# Fitting a minibinder to the helices of a CZB domain

How do you cover a strip of greasy side chains while satisfying the charges along its edges? That was the problem posed by this helical site on a CZB domain-containing protein from an unclassified Campylobacter.

Target sequence: MSDHHSCRLGKWYQGDGREIFGSNEIFKQLDKPHSKVHKLINDSLAIDSDESLIAQNFQKAEEASQTLFSLFDRMLEERLHRLN

Starting binder, 80 residues: MSERRELLRELRRAFEARGLDPESELLLARYEFFFDNYDKIREIARGSSSSELRSRLQQLDQRDEEIIKAMREIVEAVEA

Predicted starting complex, target first:
């Protein structure tokens, strides 16, 4: 069960992203919502007949994705403030 | 479908040719993450008669088209 190593975002997180942002506290917060999206969608693959639970998982995955993108925006904003 | 992936590859090449900066790298990661999740959600919901799941797919289709349009505009701007 290779979780998010094959994902482009996961490769960035372990490579170039870590080199550029690795000491930023916001960067450390990215992993939890990132893995949560993967987990919720993968869990939904195992659900056979409970469409209400699938829909709940999709909504929770969308919320986690919005959290992840909000953290990206804050991390970039902090970098831009340092440049100016 | 495959147009989305091809467009993403084209955008990456354009950014790499001009010097990949952190903002561009995060933008590529965001679009690829969305497309990967969209493909999985569509596959899971395939064959469902649930109106709730169909409604969520319609919302994803609209967001997918908005992202494709944004990517195309960026590629054109970078390659001009």
């Amino acid at each position: 069960m290779s979780d998010h190593h094959s994902c482009r975002l996961g490769k960035w997180y372990q490579g170039d992203g870590r080199e550029i942002f690795g000491s930023n506290e916001i960067f450390k917060q990215l992993d939890k919502p990132h893995s949560k999206v993967h987990k919720l969608i993968n869990d939904s693959l195992a659900i056979d007949s409970d469409e209400s639970l699938i829909a709940q998982n999709f909504q929770k995955a969308e919320e986690a994705s919005q959290t992840l993108f909000s953290l990206f925006d804050r991390m970039l904003e902090e970098r831009l403030h340092r440049l100016n | 479908m495959s147009e989305r992936r091809e467009l993403l590859r084209e955008l990456r090449r354009a950014f790499e040719a001009r010097g990949l900066d952190p903002e561009s790298e995060l933008l590529l990661a965001r679009y690829e993450f969305f497309f990967d999740n969209y493909d999985k959600i569509r596959e899971i919901a395939r064959g469902s008669s649930s109106s709730e799941l169909r409604s969520r797919l319609q919302q994803l289709d609209q967001r997918d088209e908005e992202i494709i349009k944004a990517m195309r505009e960026i590629v054109e701007a970078v390659e001009a």

Every structure here was computed, and every gain or loss was an estimate rather than a measurement. Each candidate was built on the running best and compared with it.

## L to A at position 26, R to K at position 30

In the binder's second helix, L26 touched target W12, F72 and L76, while R30 lay against F69 and F72 and formed a salt bridge with D73. The changes left a weaker predicted binder, with no reliable pose. Lysine kept the charge, so alanine's lost bulk seemed the likelier cause.

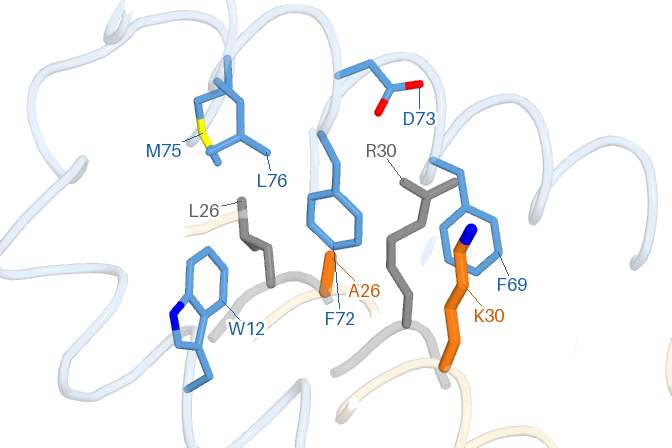
The changes to A26 and K30, overlaid on the earlier pose near target W12, F69, F72 and D73, with old side chains gray, new ones orange and target residues blue. Dashes in these pictures mark polar contacts in a single prediction; the text counts only contacts that most of the models share.

## L to I at position 26, I to N at position 44

Besides L26, this candidate altered binder I44, which met target S44, L45, I54 and F58. The predicted outcome was a large loss of affinity. Its placement was uncertain, but asparagine probably suited those largely oily neighbors poorly.

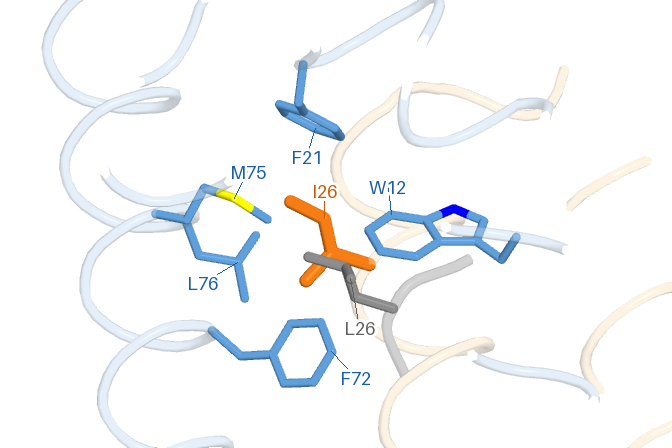
The change to I26, with target W12, F72 and L76.

## L to Y at position 26, E to G at position 32

Binder L26 faced its hydrophobic patch, and E32, farther along the helix, touched target R8. Predicted binding weakened. No dependable pose emerged; tyrosine may have crowded the patch, or glycine loosened the helix.

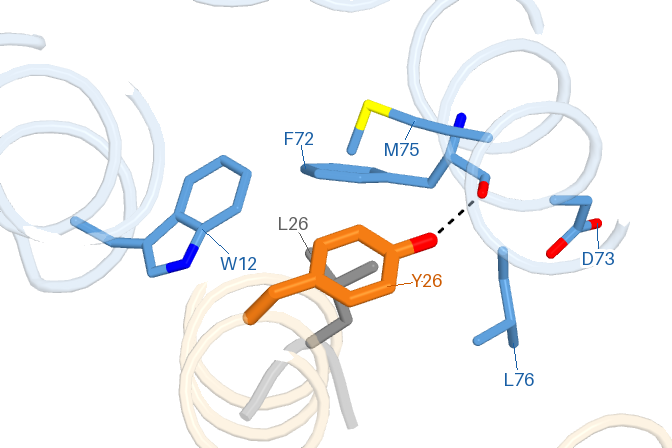
The change to Y26, with target W12, F72 and L76.

## E to D at position 32, F to W at position 33

Next to E32, binder F33 nestled among target L9, H34, V37, H38, L68 and F69. These changes seemed to hurt modelled binding and left the pose unsettled. Tryptophan could have been too large, or aspartate too short.

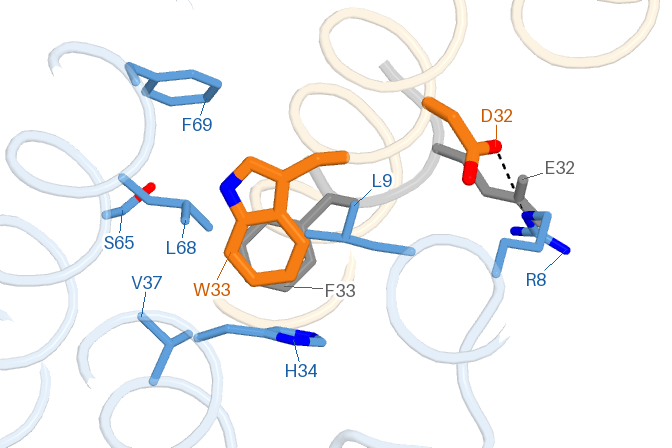
The changes to D32 and W33, with target R8, L9, H34 and F69.

## E to R at position 32, R to D at position 56

Binder E32 bordered target R8, while R56, in the third helix, hydrogen-bonded to target Q59. Put simply, the candidate was predicted to stick far less tightly. Its geometry was unresolved, though a positive charge beside R8 would plausibly be repelled.

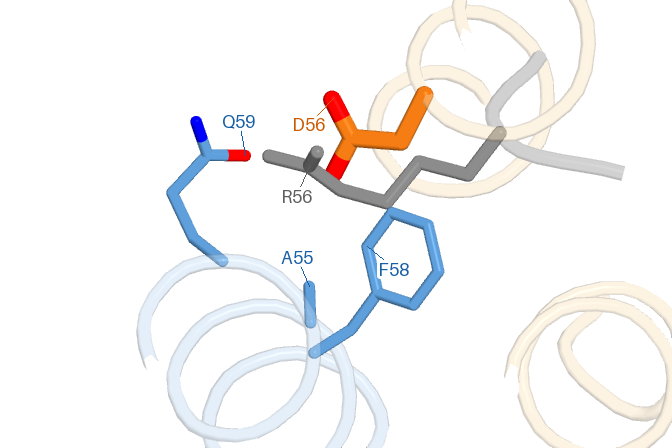
The change to D56, with target A55, F58 and Q59.

## E to I at position 25, E to R at position 32

Binder E25 touched target W12 near the like-charged D16, and E32 touched R8. In silico, affinity fell sharply, with no trustworthy pose. Arginine at 32 again looked suspect, although it was never tested alone.

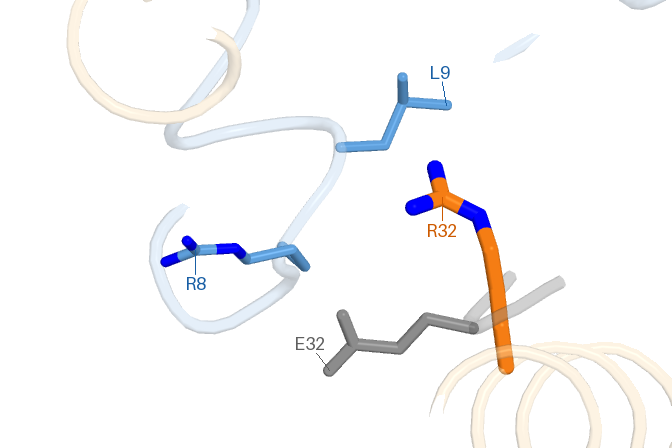
The change to R32, overlaid on the earlier pose with target R8 and L9.

## F to G at position 33, I to A at position 41

Binder F33 filled its pocket, and I41, two turns along, met target I41 and F58. Trimming both left a weaker predicted binder that could not be placed reliably. Lost hydrophobic surface was a reasonable explanation.

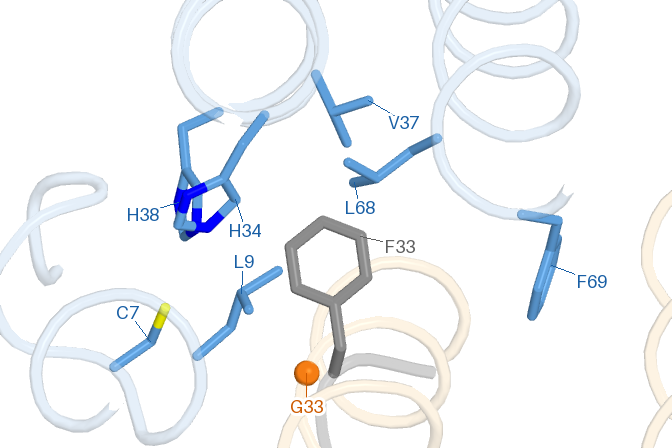
The change to G33, with target L9, H34, V37 and L68.

## R to K at position 12, L to F at position 26

In the binder's first helix, R12 sat near the like-charged target R8; L26 lay against W12, F72 and L76. The prediction was a loss of affinity, with the pose in doubt. Lysine kept the charge, while phenylalanine may have fitted less well than leucine.

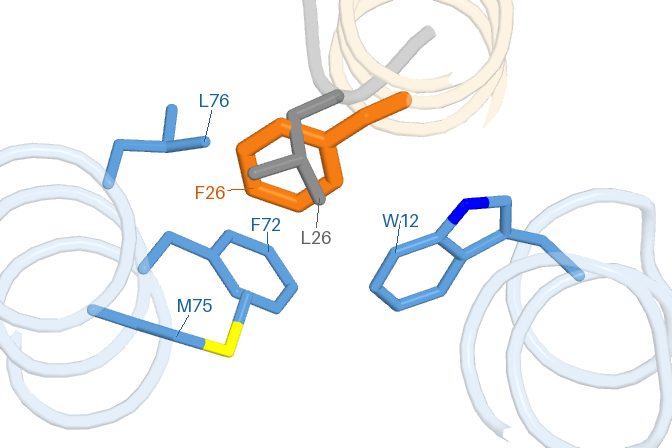
The change to F26, with target W12, F72 and L76.

## N to A at position 37, L to W at position 53

Binder N37 touched target I41, and L53, in the third helix, met target E51, I54, A55 and F58. Computed binding weakened greatly. No convincing arrangement was found, perhaps because tryptophan needed too much room.

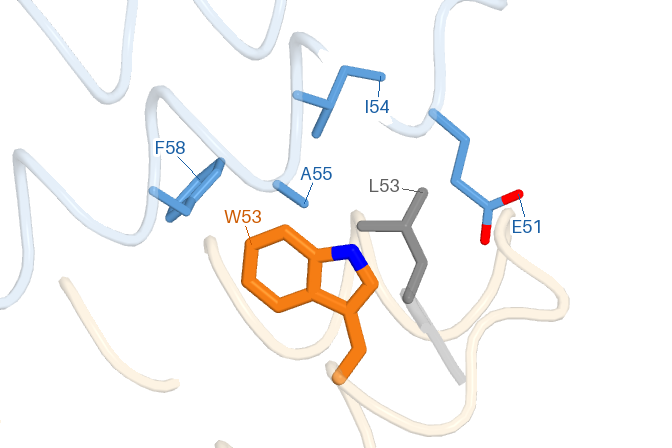
The change to W53, with target E51, I54, A55 and F58.

## L to R at position 26, S to A at position 49

Binder L26 covered its oily patch, while loop residue S49 only grazed target E51. This pair seemed to hurt predicted binding badly. The pose was unreliable, but burying arginine's charge would probably be costly.

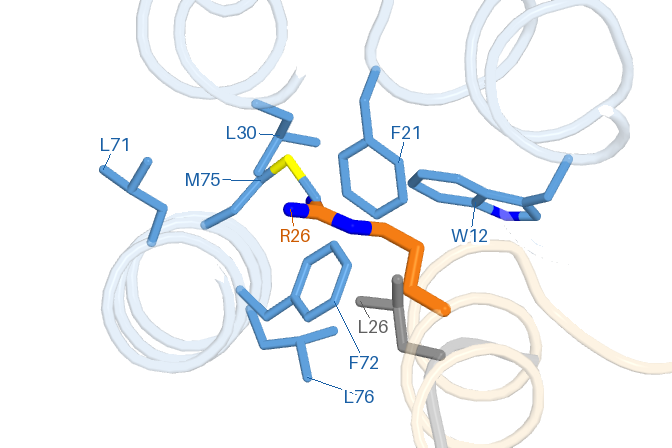
The change to R26, overlaid on the earlier pose with target W12, F72 and L76.

## E to M at position 32, I to A at position 44

Binder E32 met target R8, and I44 rested against L45, I54 and F58. This candidate was expected to hold on much less tightly and had no settled pose. Losing either the charge or the hydrophobic bulk could have been responsible.

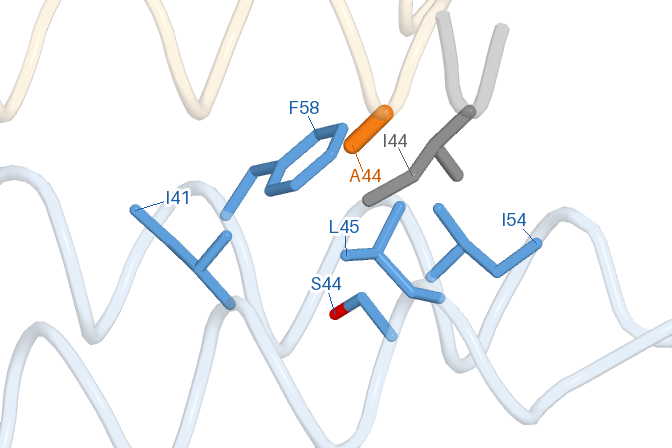
The change to A44, with target L45, I54 and F58.

## E to F at position 25, F to M at position 33

Binder E25 leaned on target W12, and F33 occupied the pocket by H34. Computed affinity dropped. The pose was again uncertain; flexible methionine may have been a poor substitute for a flat ring.

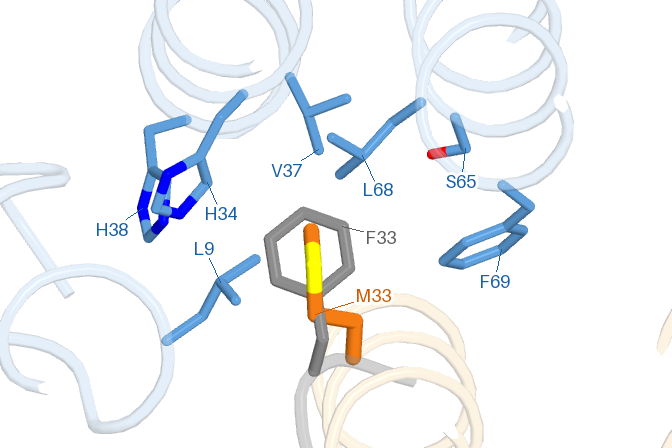
The change to M33, with target L9, H34, V37 and L68.

## S to N at position 50, L to A at position 53

Binder loop residue S50 touched target E51, and L53 met E51, I54, A55 and F58. The changes left a weaker predicted binder. N50 made a backbone hydrogen bond with E51, but A53 only brushed A55 and F58, suggesting that too little side chain remained. The starting design was still the running best.

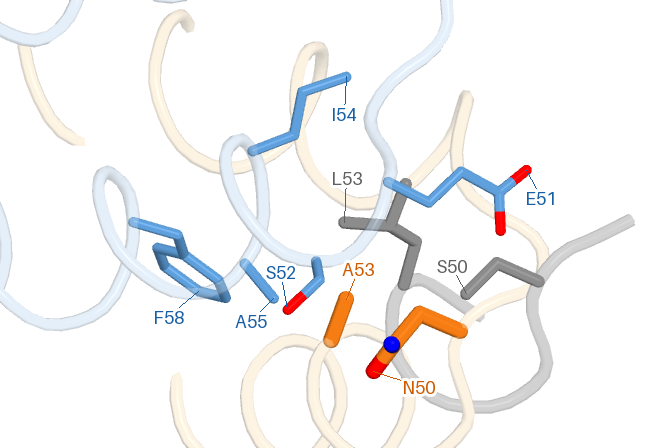
The changes to N50 and A53, with target E51, A55 and F58.

## R to K at position 30, N to Y at position 37

Binder R30 paired with target D73 beside F69 and F72, while N37 touched only I41. The predicted outcome was a large gain of affinity, and both changes were carried forward.

K30 preserved arginine's contacts. Y37 reached target V37, I41, A61 and S65 and hydrogen-bonded to E62, including its backbone. A ring tipped with a hydroxyl plausibly suited this half-oily, half-polar spot, although neither change was tested alone.

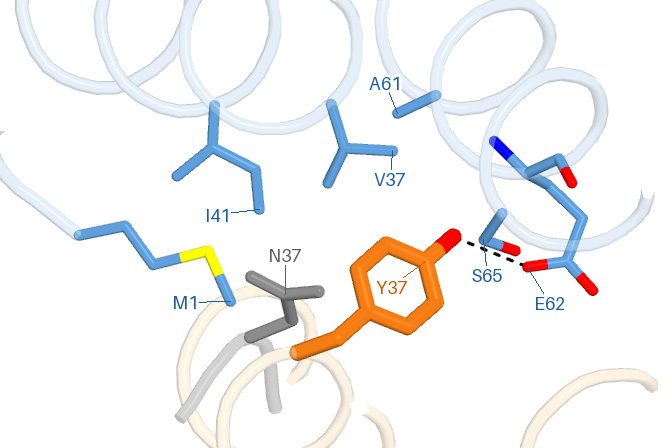
The change to Y37, with target V37, I41, A61, E62 and S65.

## R to K at position 5, F to Y at position 34

Binder R5, in the first helix, sat near target R8, and F34 touched target F69. Predicted binding weakened, so the changes were dropped. K5 made no lasting contact, Y34 still met F69, and binder R63 stopped packing against E62. These small shifts offered no clear explanation.

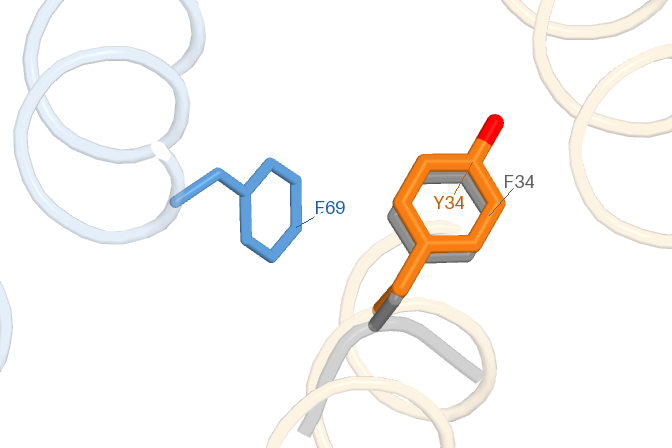
The change to Y34, with target F69.

## A to I at position 29, L to V at position 53

In the running best, binder A29 touched target W12 and F72, and L53 met I54, A55 and F58. The pair seemed to help modelled binding and was kept. I29 added contacts with target R8 and L9, perhaps filling space that alanine had left empty. V53 retained A55 and F58, so a smaller hydrophobic residue appeared workable there.

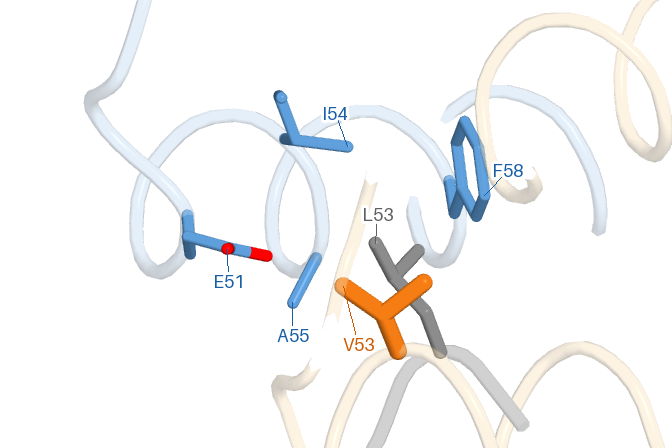
The change to V53, with target I54, A55 and F58.

## L to T at position 27, S to P at position 51

Binder L27 touched target L76, while S51, at the start of the third helix, had no persistent contact. This candidate was predicted to stick more tightly and became the running best. T27 only skimmed L76 and P51 made no steady contact, though binder Y31 now met F69 and V53 met E51. Proline may have steadied the helix's start, but the contacts left the cause unclear.

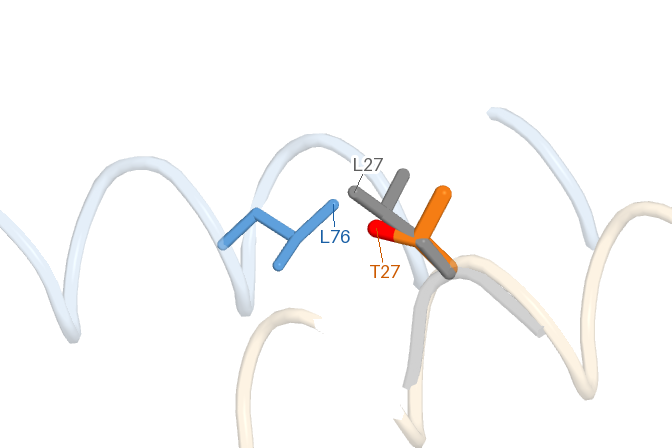
The change to T27, with target L76.

## P to Y at position 22, R to M at position 63

Binder P22, opening the second helix, touched target I20 and F21. R63, in the third, formed a salt bridge with target E62, hydrogen-bonded to S65 and touched Q66. In silico, affinity fell steeply, and the changes were discarded. Y22 additionally reached target R79, but M63 made no stable contact. Losing arginine's polar network was a plausible cause.

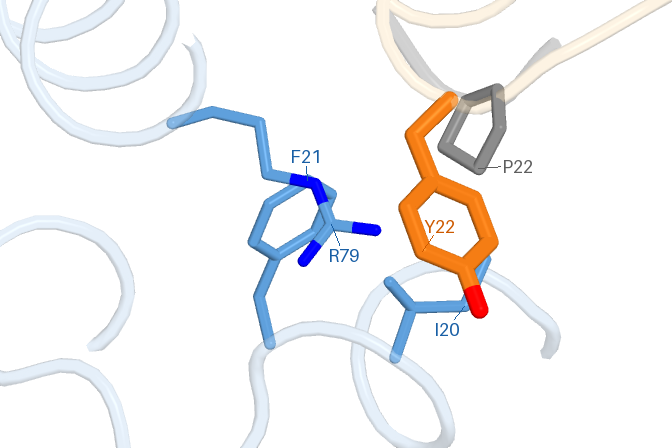
The change to Y22, with target I20, F21 and R79.

## What this target wants

The overall best carried T27, I29, K30, Y37, P51 and V53. It was predicted to bind far better than the start, with a confidently modelled interface.

Final binder: MSERRELLRELRRAFEARGLDPESELTLIKYEFFFDYYDKIREIARGSSSPEVRSRLQQLDQRDEEIIKAMREIVEAVEA

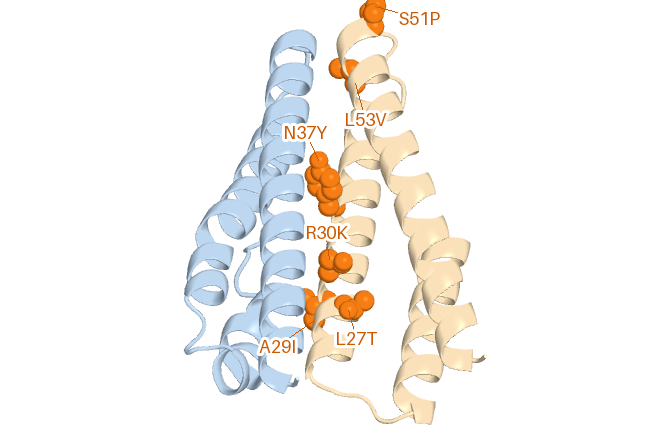
The final complex, with the target pale blue, the binder pale orange and changed side chains as orange spheres.

Changes came in pairs, so preferences at single positions remained inferences. The predictions favored a hydrophobic face on the binder's second helix: leucine at 26 and isoleucine at 29 against target W12 and F72, phenylalanine at 33 by H34, and isoleucines at 41 and 44 against F58. Valine at 53 completed that patch, while tyrosine at 37 combined packing with hydrogen bonds to target E62.

Around the edges, they favored complementary charges: binder E32 for target R8, K30 for D73 and R63 for E62, with R56 hydrogen-bonding to Q59. They disfavored candidates that replaced L26, F33 or I44, put alanine or tryptophan at 53, or reversed or removed the charges at 32, 56 and 63.